The target is a DNA-binding transcriptional regulator of the MarR family, possibly shown here as a single domain.

Target sequence: MKFKSGRGTTSPAKDARLIGQPAKSRKVSTRKRNVRAPAPLRDDQIALGDLSKNLGYRIRRAQLWVFKDVSRQLAPFDISIAQYSVLSIINTNPGINQLAIASVLSIERAGLGRLVERLERQGLVARTASSTNRRYYVLHLTTAGAALLDRLRSLIARHEEALAEKLGSRAYKELLRTLSVFLHE

Starting minibinder, 65 residues: MSDIEFDLDELIKLAATDKKKAARAFVELHARVTEAGKTDPGITPEQVDEKKAQLFEFAKKYLSS

Predicted complex (target, then binder):
């Protein structure tokens, strides 16, 4: 039953800057001349110890589960969770500028710029110069962007309903309420 | 001849008469092309990219604002 040293043998995917993007690139493995390793323990055989009591660990595991599920549902539309979030914020706040989006969503500015450029090339978002501050562009959904977002919001609504069923309706609502303390500042 | 084929002229005609319906059709066609690329081994990534580019050009020209 003995484990080998648990050195990080496989790197996670390359730096996926945007939430929920599967990173398909792999670093070249340095495991040359490998002998067959013993089968690893199954997840249910590994004791978490004190780690399972850490809130940060639990939040990270919950995020990984939720984002995997959402990304799978968004995949037919070739839209990442980050892109969905950007479309949603623009829909709620027509005429918002990129700087405000980057701030609200905690996305690095250059990465958001590339994401918005992609959405614009896809005909989903249009930008115009602000009538009140010509240094800024403001963003709007196109008819295509609004139609896409409407379709995605139906999928997300069903996903949220499934989460409520998985957690129990009361626990789901309490979790949303409790986690809201992290949305301020 | 496969799930990625669509009639661009009909889509343009639809946009002229019912822009919102054309936008919904665009969304479904894009999803169909994406899924066909994942599930049909006879469809190459280059074919998917070409069809998506046609759809994006259509959206930019006929579904903007």
């Amino acid at each position: 039953m003995k484990f080998k040293s648990g050195r990080g043998t496989t790197s996670p995917a390359k730096d996926a800057r945007l939430i929920g993007q599967p990173a398909k690139s792999r670093k070249v493995s340095t495991r040359k001349r490998n002998v067959r390793a013993p089968a690893p323990l199954r997840d249910d055989q590994i004791a978490l110890g004190d780690l399972s009591k850490n809130l940060g660990y639990r939040i990270r595991r919950a995020q990984l589960w939720v984002f995997k599920d959402v990304s799978r549902q968004l995949a037919p539309f070739d839209i990442s969770i980050a892109q969905y979030s950007v479309l949603s914020i623009i829909n709620t706040n027509p005429g918002i500028n990129q700087l405000a989006i980057a701030s609200v969503l905690s996305i690095e500015r250059a990465g958001l710029g590339r994401l918005v450029e992609r959405l614009e090339r896809q005909g989903l978002v249009a930008r115009t110069a602000s009538s009140t501050n010509r240094r800024y562009y403001v963003l709007h959904l196109t008819t295509a962007g609004a139609a896409l977002l409407d379709r995605l919001r139906s999928l997300i609504a069903r996903h949220e309903e499934a989460l409520a069923e998985k957690l129990g309706s009361r626990a789901y609502k309490e979790l949303l309420r409790t986690l809201s303390v992290f949305l301020h500042e | 001849m496969s799930d990625i084929e669509f009639d661009l002229d009909e889509l343009i005609k639809l946009a002229a008469t019912d822009k919102k319906k054309a936008a919904r059709a665009f969304v479904e066609l894009h999803a169909r092309v994406t899924e066909a690329g994942k599930t049909d081994p006879g469809i190459t990534p280059e074919q998917v990219d070409e069809k998506k580019a046609q759809l994006f050009e259509f959206a930019k020209k006929y579904l903007s604002s």

Every structure described here is a model, and every verdict on binding is a prediction drawn from how the modelled interface was judged, not from a measurement.

The first candidate carried M1→N, at the loop that opens the binder. In the starting design, which served as the first reference, M1 had no steady contact with the target. With M1→N, the candidate likely ranked alongside the reference as a binder, so the reference stayed as it was. N1 also made no steady contact, which fits a position where swapping a greasy side chain for a polar one matters little.

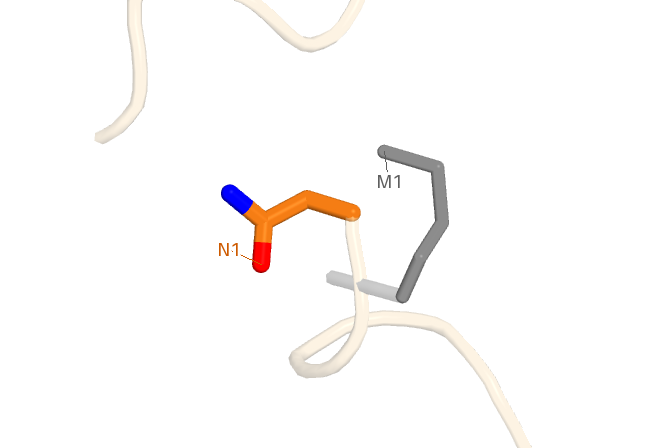
Close-up of M1→N, with the old side chain gray and the new one orange; the target's residues, blue in these views, are too far away to be drawn. Only one of the repeated predictions is pictured each time, with dashes for its possible hydrogen bonds; a bond that most other predictions lack is treated as absent in the text.

The next candidate changed K60→H on the binder's helix 3. K60 only grazed the target's E120, R121 and G123. Following K60→H, this binder was predicted to bind the target less tightly than the reference, which was kept. H60 made the same light contacts, so the contacts alone do not explain the drop. A plausible reason is that histidine is shorter than lysine and mostly uncharged at neutral pH.

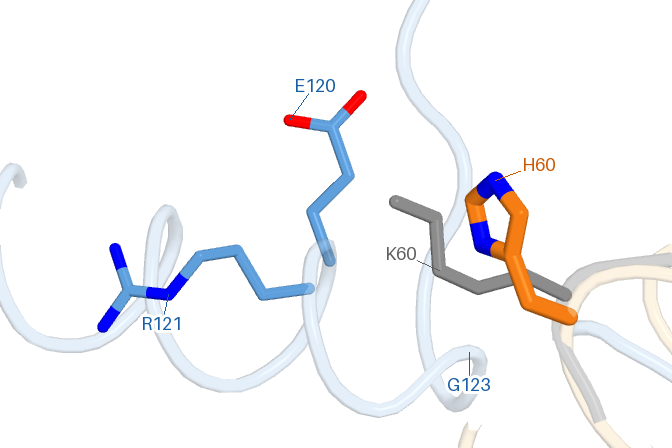
Close-up of K60→H on the binder, with the target's E120, R121 and G123.

A triple candidate followed: K51→R and K60→R on helix 3, and S65→Q at the C-terminal end. K51 had no steady contact, K60 grazed E120, R121 and G123, and S65 lightly touched the target's T142 and T143. Our calculations indicated that the three substitutions together favored complex formation with the target, and this candidate became the new reference. R60 now lay against R121 and its side chain hydrogen-bonded to that residue's backbone, while R51 and Q65 gained nothing clear. Arginine's larger, charged, hydrogen-bonding head group probably helped at position 60, though the three changes were not separated.

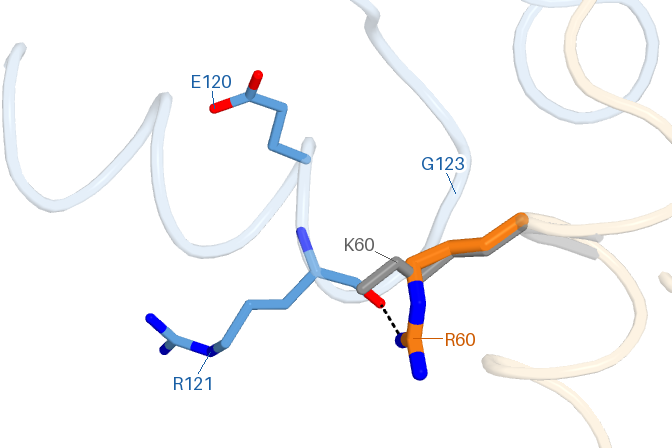
Close-up of K60→R on the binder, with the target's E120, R121 and G123.

Three substitutions were then combined on that reference: T34→M and K38→Y on helix 2, and A59→Y on helix 3. T34 packed against the target's P76, K38 brushed A75, and A59 sat lightly near Q122, G123 and A144. After these changes, the candidate was expected to show a large loss in affinity relative to the reference, which stayed in place. The modelling gave no dependable placement for the new side chains. All three are bulkier than those they replaced, so crowding is a reasonable suspicion, but which one was responsible remains open.

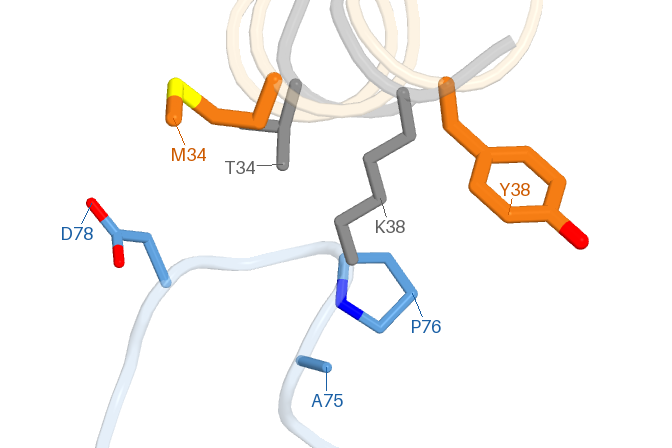
Close-up of T34→M and K38→Y laid onto the earlier design's pose, with the target's A75, P76 and D78.

The next candidate joined V27→I on helix 2 with F56→Q and R60→L on helix 3. V27 packed among the target's F77, A147, L148 and R151, F56 lay on Q122, and R60 held R121 through packing and a hydrogen bond to its backbone. With these three changes, the candidate likely ranked far below the reference as a binder, and it was not carried forward. No trustworthy pose emerged. Leucine cannot form the hydrogen bond that R60 made, which may be part of the loss, but the trial does not divide the blame.

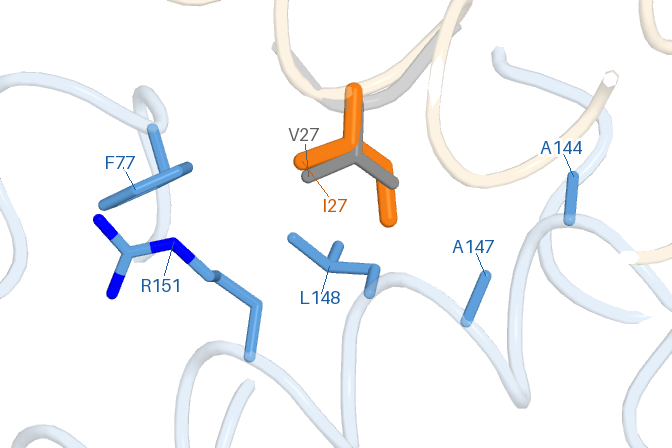
Close-up of V27→I laid onto the earlier design's pose, with the target's F77, A144, A147, L148 and R151.

F56→Q was tried again, this time with M1→N. F56 rested on the target's Q122, and M1 touched nothing steadily. Following the pair, this binder was predicted to bind the target about as tightly as the reference, which did not change. Q56 kept the packing on Q122. It seems that a polar side chain can stand in for the aromatic ring beside this polar target residue.

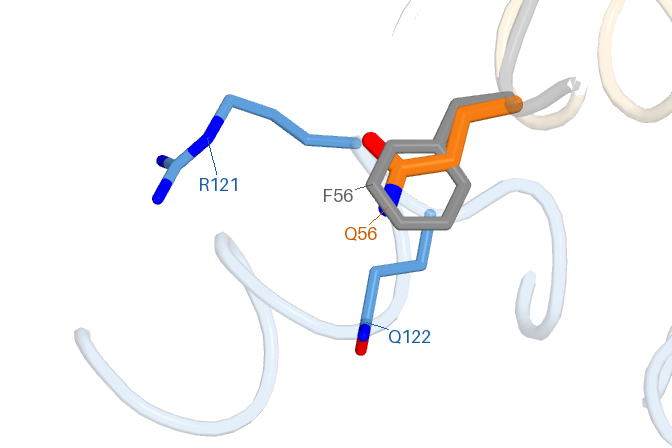
Close-up of F56→Q on the binder, with the target's R121 and Q122.

Two charged positions came next, E28→R on helix 2 and K52→L on helix 3. In the reference, E28 formed a salt bridge with the target's R151, and K52 formed one with D78. Our calculations indicated that the pair strongly disfavored complex formation with the target, and the reference was retained. The modelled complex was no longer reliable. The likely reason is electrostatic: R28 would set like charges together at R151, and L52 has no charge to offer D78. The two effects were not tested apart.

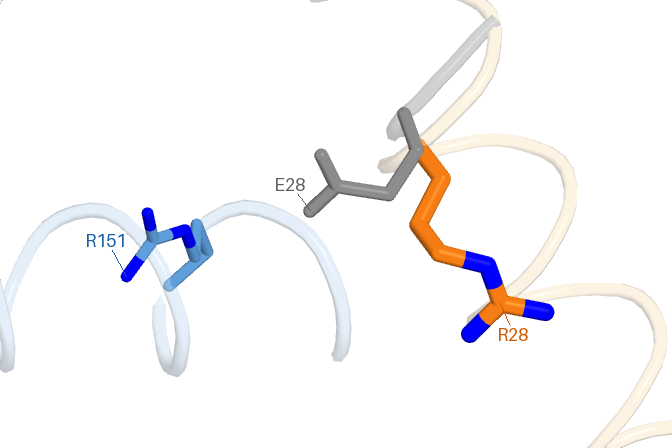
Close-up of E28→R on the binder, with the target's R151.

The following candidate paired V27→E with E35→L, both on helix 2. V27 packed on F77, A147, L148 and R151 of the target, while E35 made only slight contact with P76. After this pair, the candidate was expected to show a large loss in affinity relative to the reference, which again stood. The predicted arrangement could not be trusted. A charged glutamate is a poor match for the greasy F77, A147 and L148, which makes V27→E the natural suspect, though E35→L was not cleared.

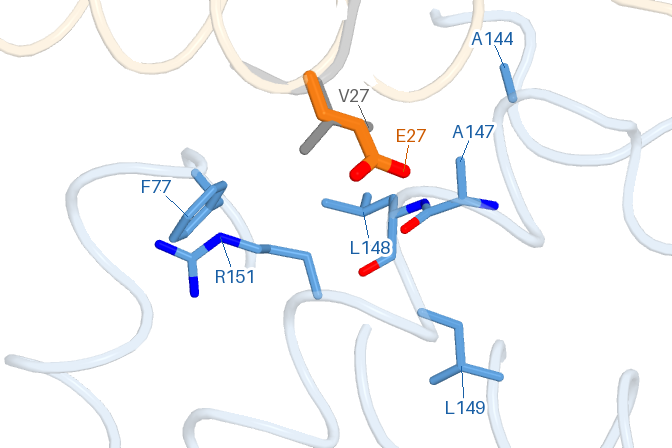
Close-up of V27→E laid onto the earlier design's pose, with the target's F77, A144, A147, L148, L149 and R151.

Another triple combined A23→M and H30→Y on helix 2 with L63→I in the C-terminal loop. A23 packed on the target's T143 and H30 on F77 and D78. L63 packed on A144 and shared backbone hydrogen bonds with T143 and A144. With these changes, the candidate likely ranked far below the reference as a binder and was dropped. It settled into no convincing pose, so the model offers no new contacts to interpret. The extra bulk at position 23 may have crowded the interface, but any of the three could have contributed.

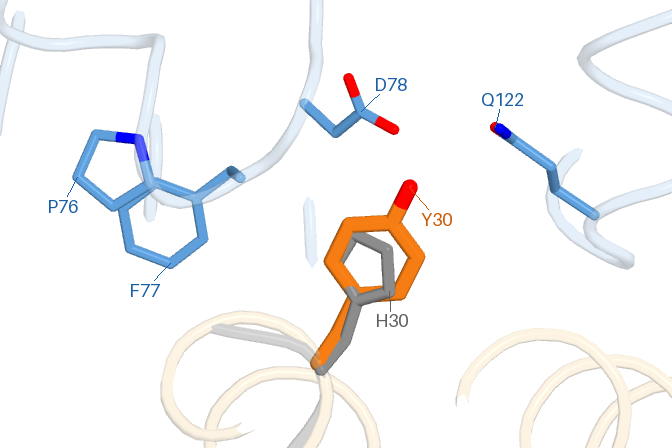
Close-up of H30→Y laid onto the earlier design's pose, with the target's P76, F77, D78 and Q122.

L63→F was then made alone. L63 had the same role as before: packing on A144 and backbone hydrogen bonds with T143 and A144. Following L63→F, this binder was predicted to bind the target much less tightly, and the reference held. F63 packed on both T143 and A144, but the backbone hydrogen bonds were gone. The bulkier ring probably did not fit while the loop kept its backbone pairing.

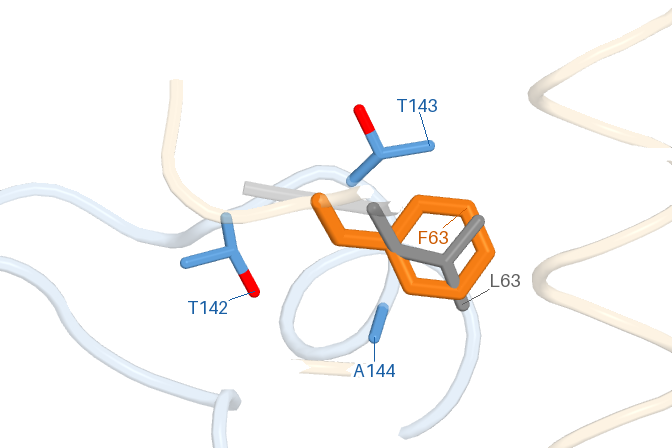
Close-up of L63→F on the binder, with the target's T142, T143 and A144.

The next candidate put A23→M together with L63→Y. A23 lay against the target's T143, and L63 provided the packing on A144 and the backbone pairing just described. Our calculations indicated that this pair strongly disfavored complex formation with the target, so the reference was unchanged. No firm pose was obtained. Both new side chains are much larger than the old ones, which again suggests crowding, with the shares of the two unknown.

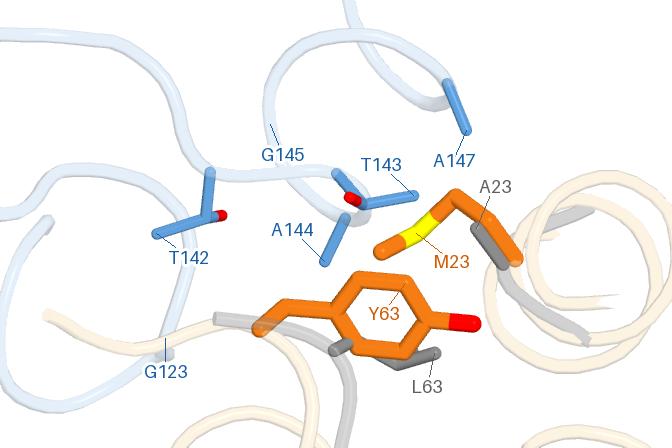
Close-up of A23→M and L63→Y laid onto the earlier design's pose, with the target's G123, T142, T143, A144, G145 and A147.

A23→S was a far smaller change, made by itself at the helix 2 position that packed on T143. After A23→S, the candidate was expected to show a large loss in affinity relative to the reference, which remained in place. The model could not place the binder with confidence. Serine adds a polar hydroxyl where alanine offered only a methyl group, and that may be unwelcome here, but the contacts do not account for so large a fall.

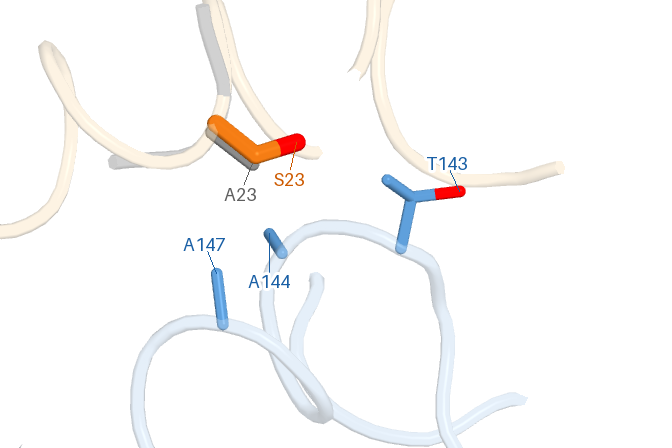
Close-up of A23→S on the binder, with the target's T143, A144 and A147.

The next candidate carried D40→N, in the loop between helices 2 and 3, and F56→R on helix 3. D40 had no steady contact, and F56 packed on the target's Q122. With both changes, the candidate likely ranked above the reference as a binder, and it became the new reference. R56 still packed on Q122. Elsewhere, T34 gained a side-chain hydrogen bond to the backbone of P76, while R60 lost its packing on R121. Both substitutions shift the binder's charge in the positive direction, which may have helped, but their separate effects are unknown.

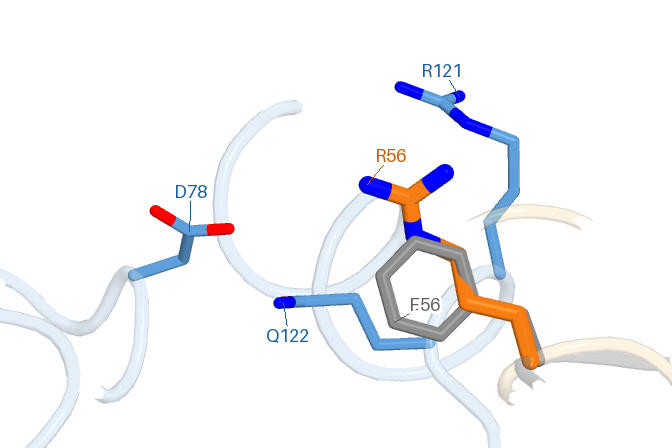
Close-up of F56→R on the binder, with the target's D78, R121 and Q122.

On this updated reference, A53→S was tried on helix 3, at a position with no steady contact with the target. Following A53→S, this binder was predicted to bind the target about as tightly as the reference, which was kept. S53 touched nothing steadily either, and so small a change away from the interface would be expected to matter little.

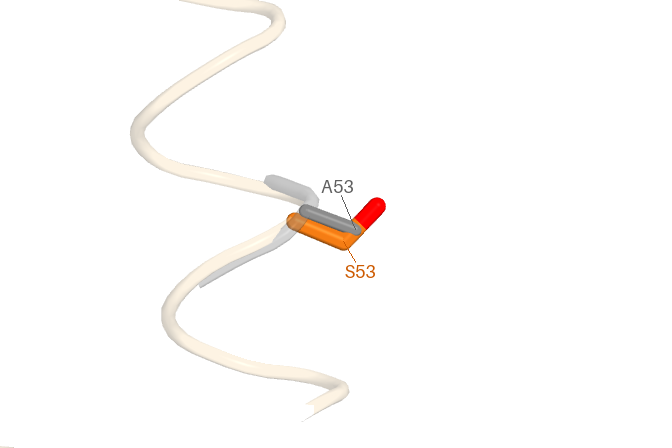
Close-up of A53→S on the binder, with no target residue near enough to be drawn.

H30→F was next, alone, on helix 2. H30 packed on the target's F77 and D78. Our calculations indicated that H30→F favored complex formation with the target, and the candidate became the reference. F30 packed on the same two residues, but the pose shifted: R56 now formed a salt bridge with D78, and R60 again packed on R121. A nonpolar aromatic ring probably suits the neighboring F77 better than histidine does.

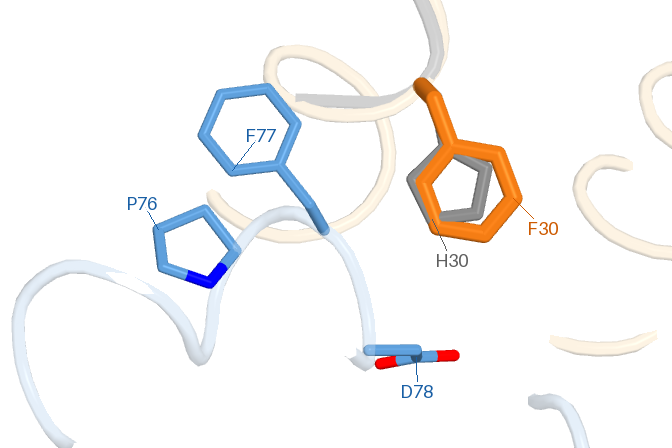
Close-up of H30→F, with the old binder laid onto the new pose and the target's P76, F77 and D78.

Three substitutions were then made on that reference: K19→P and F30→W on helix 2, and R56→Q on helix 3. K19 packed on the target's T143, F30 on F77 and D78, and R56 on Q122 while bridging to D78. After these changes, the candidate was expected to show a large loss in affinity relative to the reference, which stayed. The pose moved. P19 barely reached T143, and Q56 kept Q122 but not the salt bridge. W30 still packed on F77 and D78 and added a side-chain hydrogen bond to the backbone of F77, and E35 packed on P76. Proline tends to disrupt a helix, a likely source of harm, though the other two changes cannot be excluded.

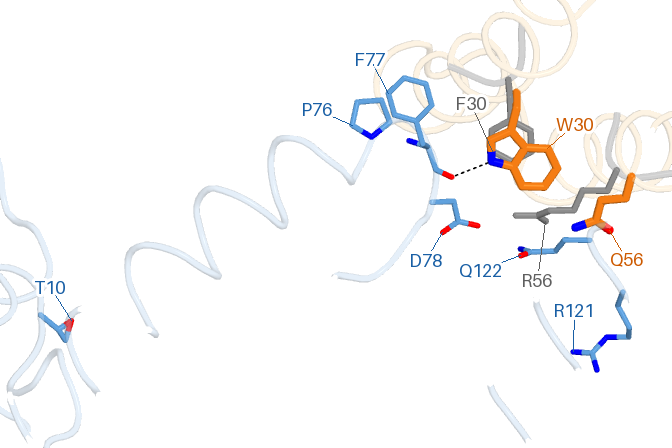
Close-up of F30→W and R56→Q on the binder, with the target's T10, P76, F77, D78, R121 and Q122.

The last candidate combined D9→N on helix 1 with D49→F on helix 3, neither of which had a steady contact with the target. With both, the candidate likely ranked alongside the reference as a binder, so the reference was not replaced. The pose shifted, yet N9 and F49 made no steady contacts, in keeping with positions that lie outside the main interface.

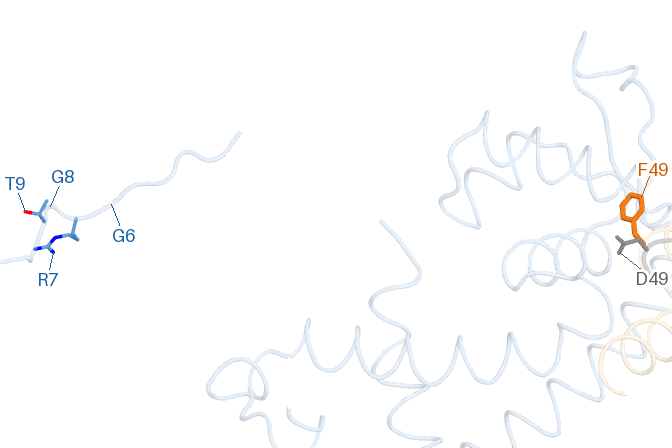
Close-up of D49→F on the binder, with the target's G6, R7, G8 and T9.

The overall best was therefore the reference set by H30→F, which also carried K51→R, K60→R, S65→Q, D40→N and F56→R. It was predicted to bind far better than the starting design.

Final design: MSDIEFDLDELIKLAATDKKKAARAFVELFARVTEAGKTNPGITPEQVDERKAQLREFARKYLSQ

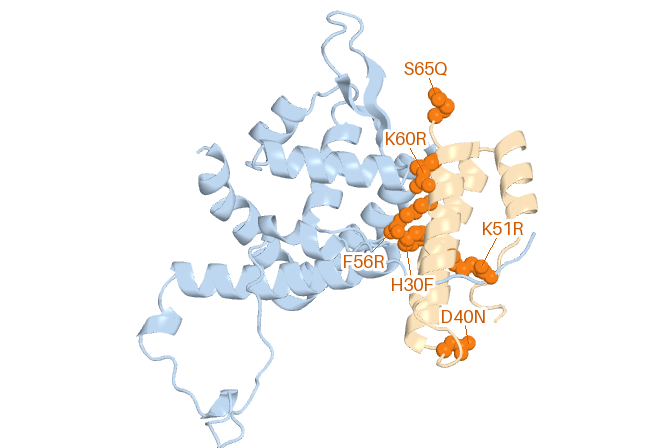
The whole final complex, with the target pale blue, the binder pale orange, and the side chains that differ from the start shown as orange spheres.

For this target, the predictions favor a binder whose helix 2 does most of the work, with helix 3 and the C-terminal loop supporting it. Position 23 should stay alanine: serine alone was predicted to be very costly, and methionine appeared only in failed combinations. Position 27 wants a compact nonpolar side chain against F77, A147 and L148; valine is the safe choice, since isoleucine and glutamate were each tried only in failing company. Position 30 favors phenylalanine beside F77, with tyrosine and tryptophan unresolved. Keeping E28 opposite R151 and K52 opposite D78 looks prudent, although their charges were only disrupted together. Position 56 tolerates glutamine, and arginine there can reach both Q122 and D78. At position 60, a long, positively charged side chain near R121 looks best: histidine was predicted to be worse, and arginine came with a gain. L63 should be left alone, because phenylalanine there was predicted to cost a great deal and the backbone pairing with T143 and A144 disappeared with it. Above all, the predictions advise against adding bulk at positions 23 and 63, putting proline in helix 2, or reversing charges that already face an opposite charge on the target.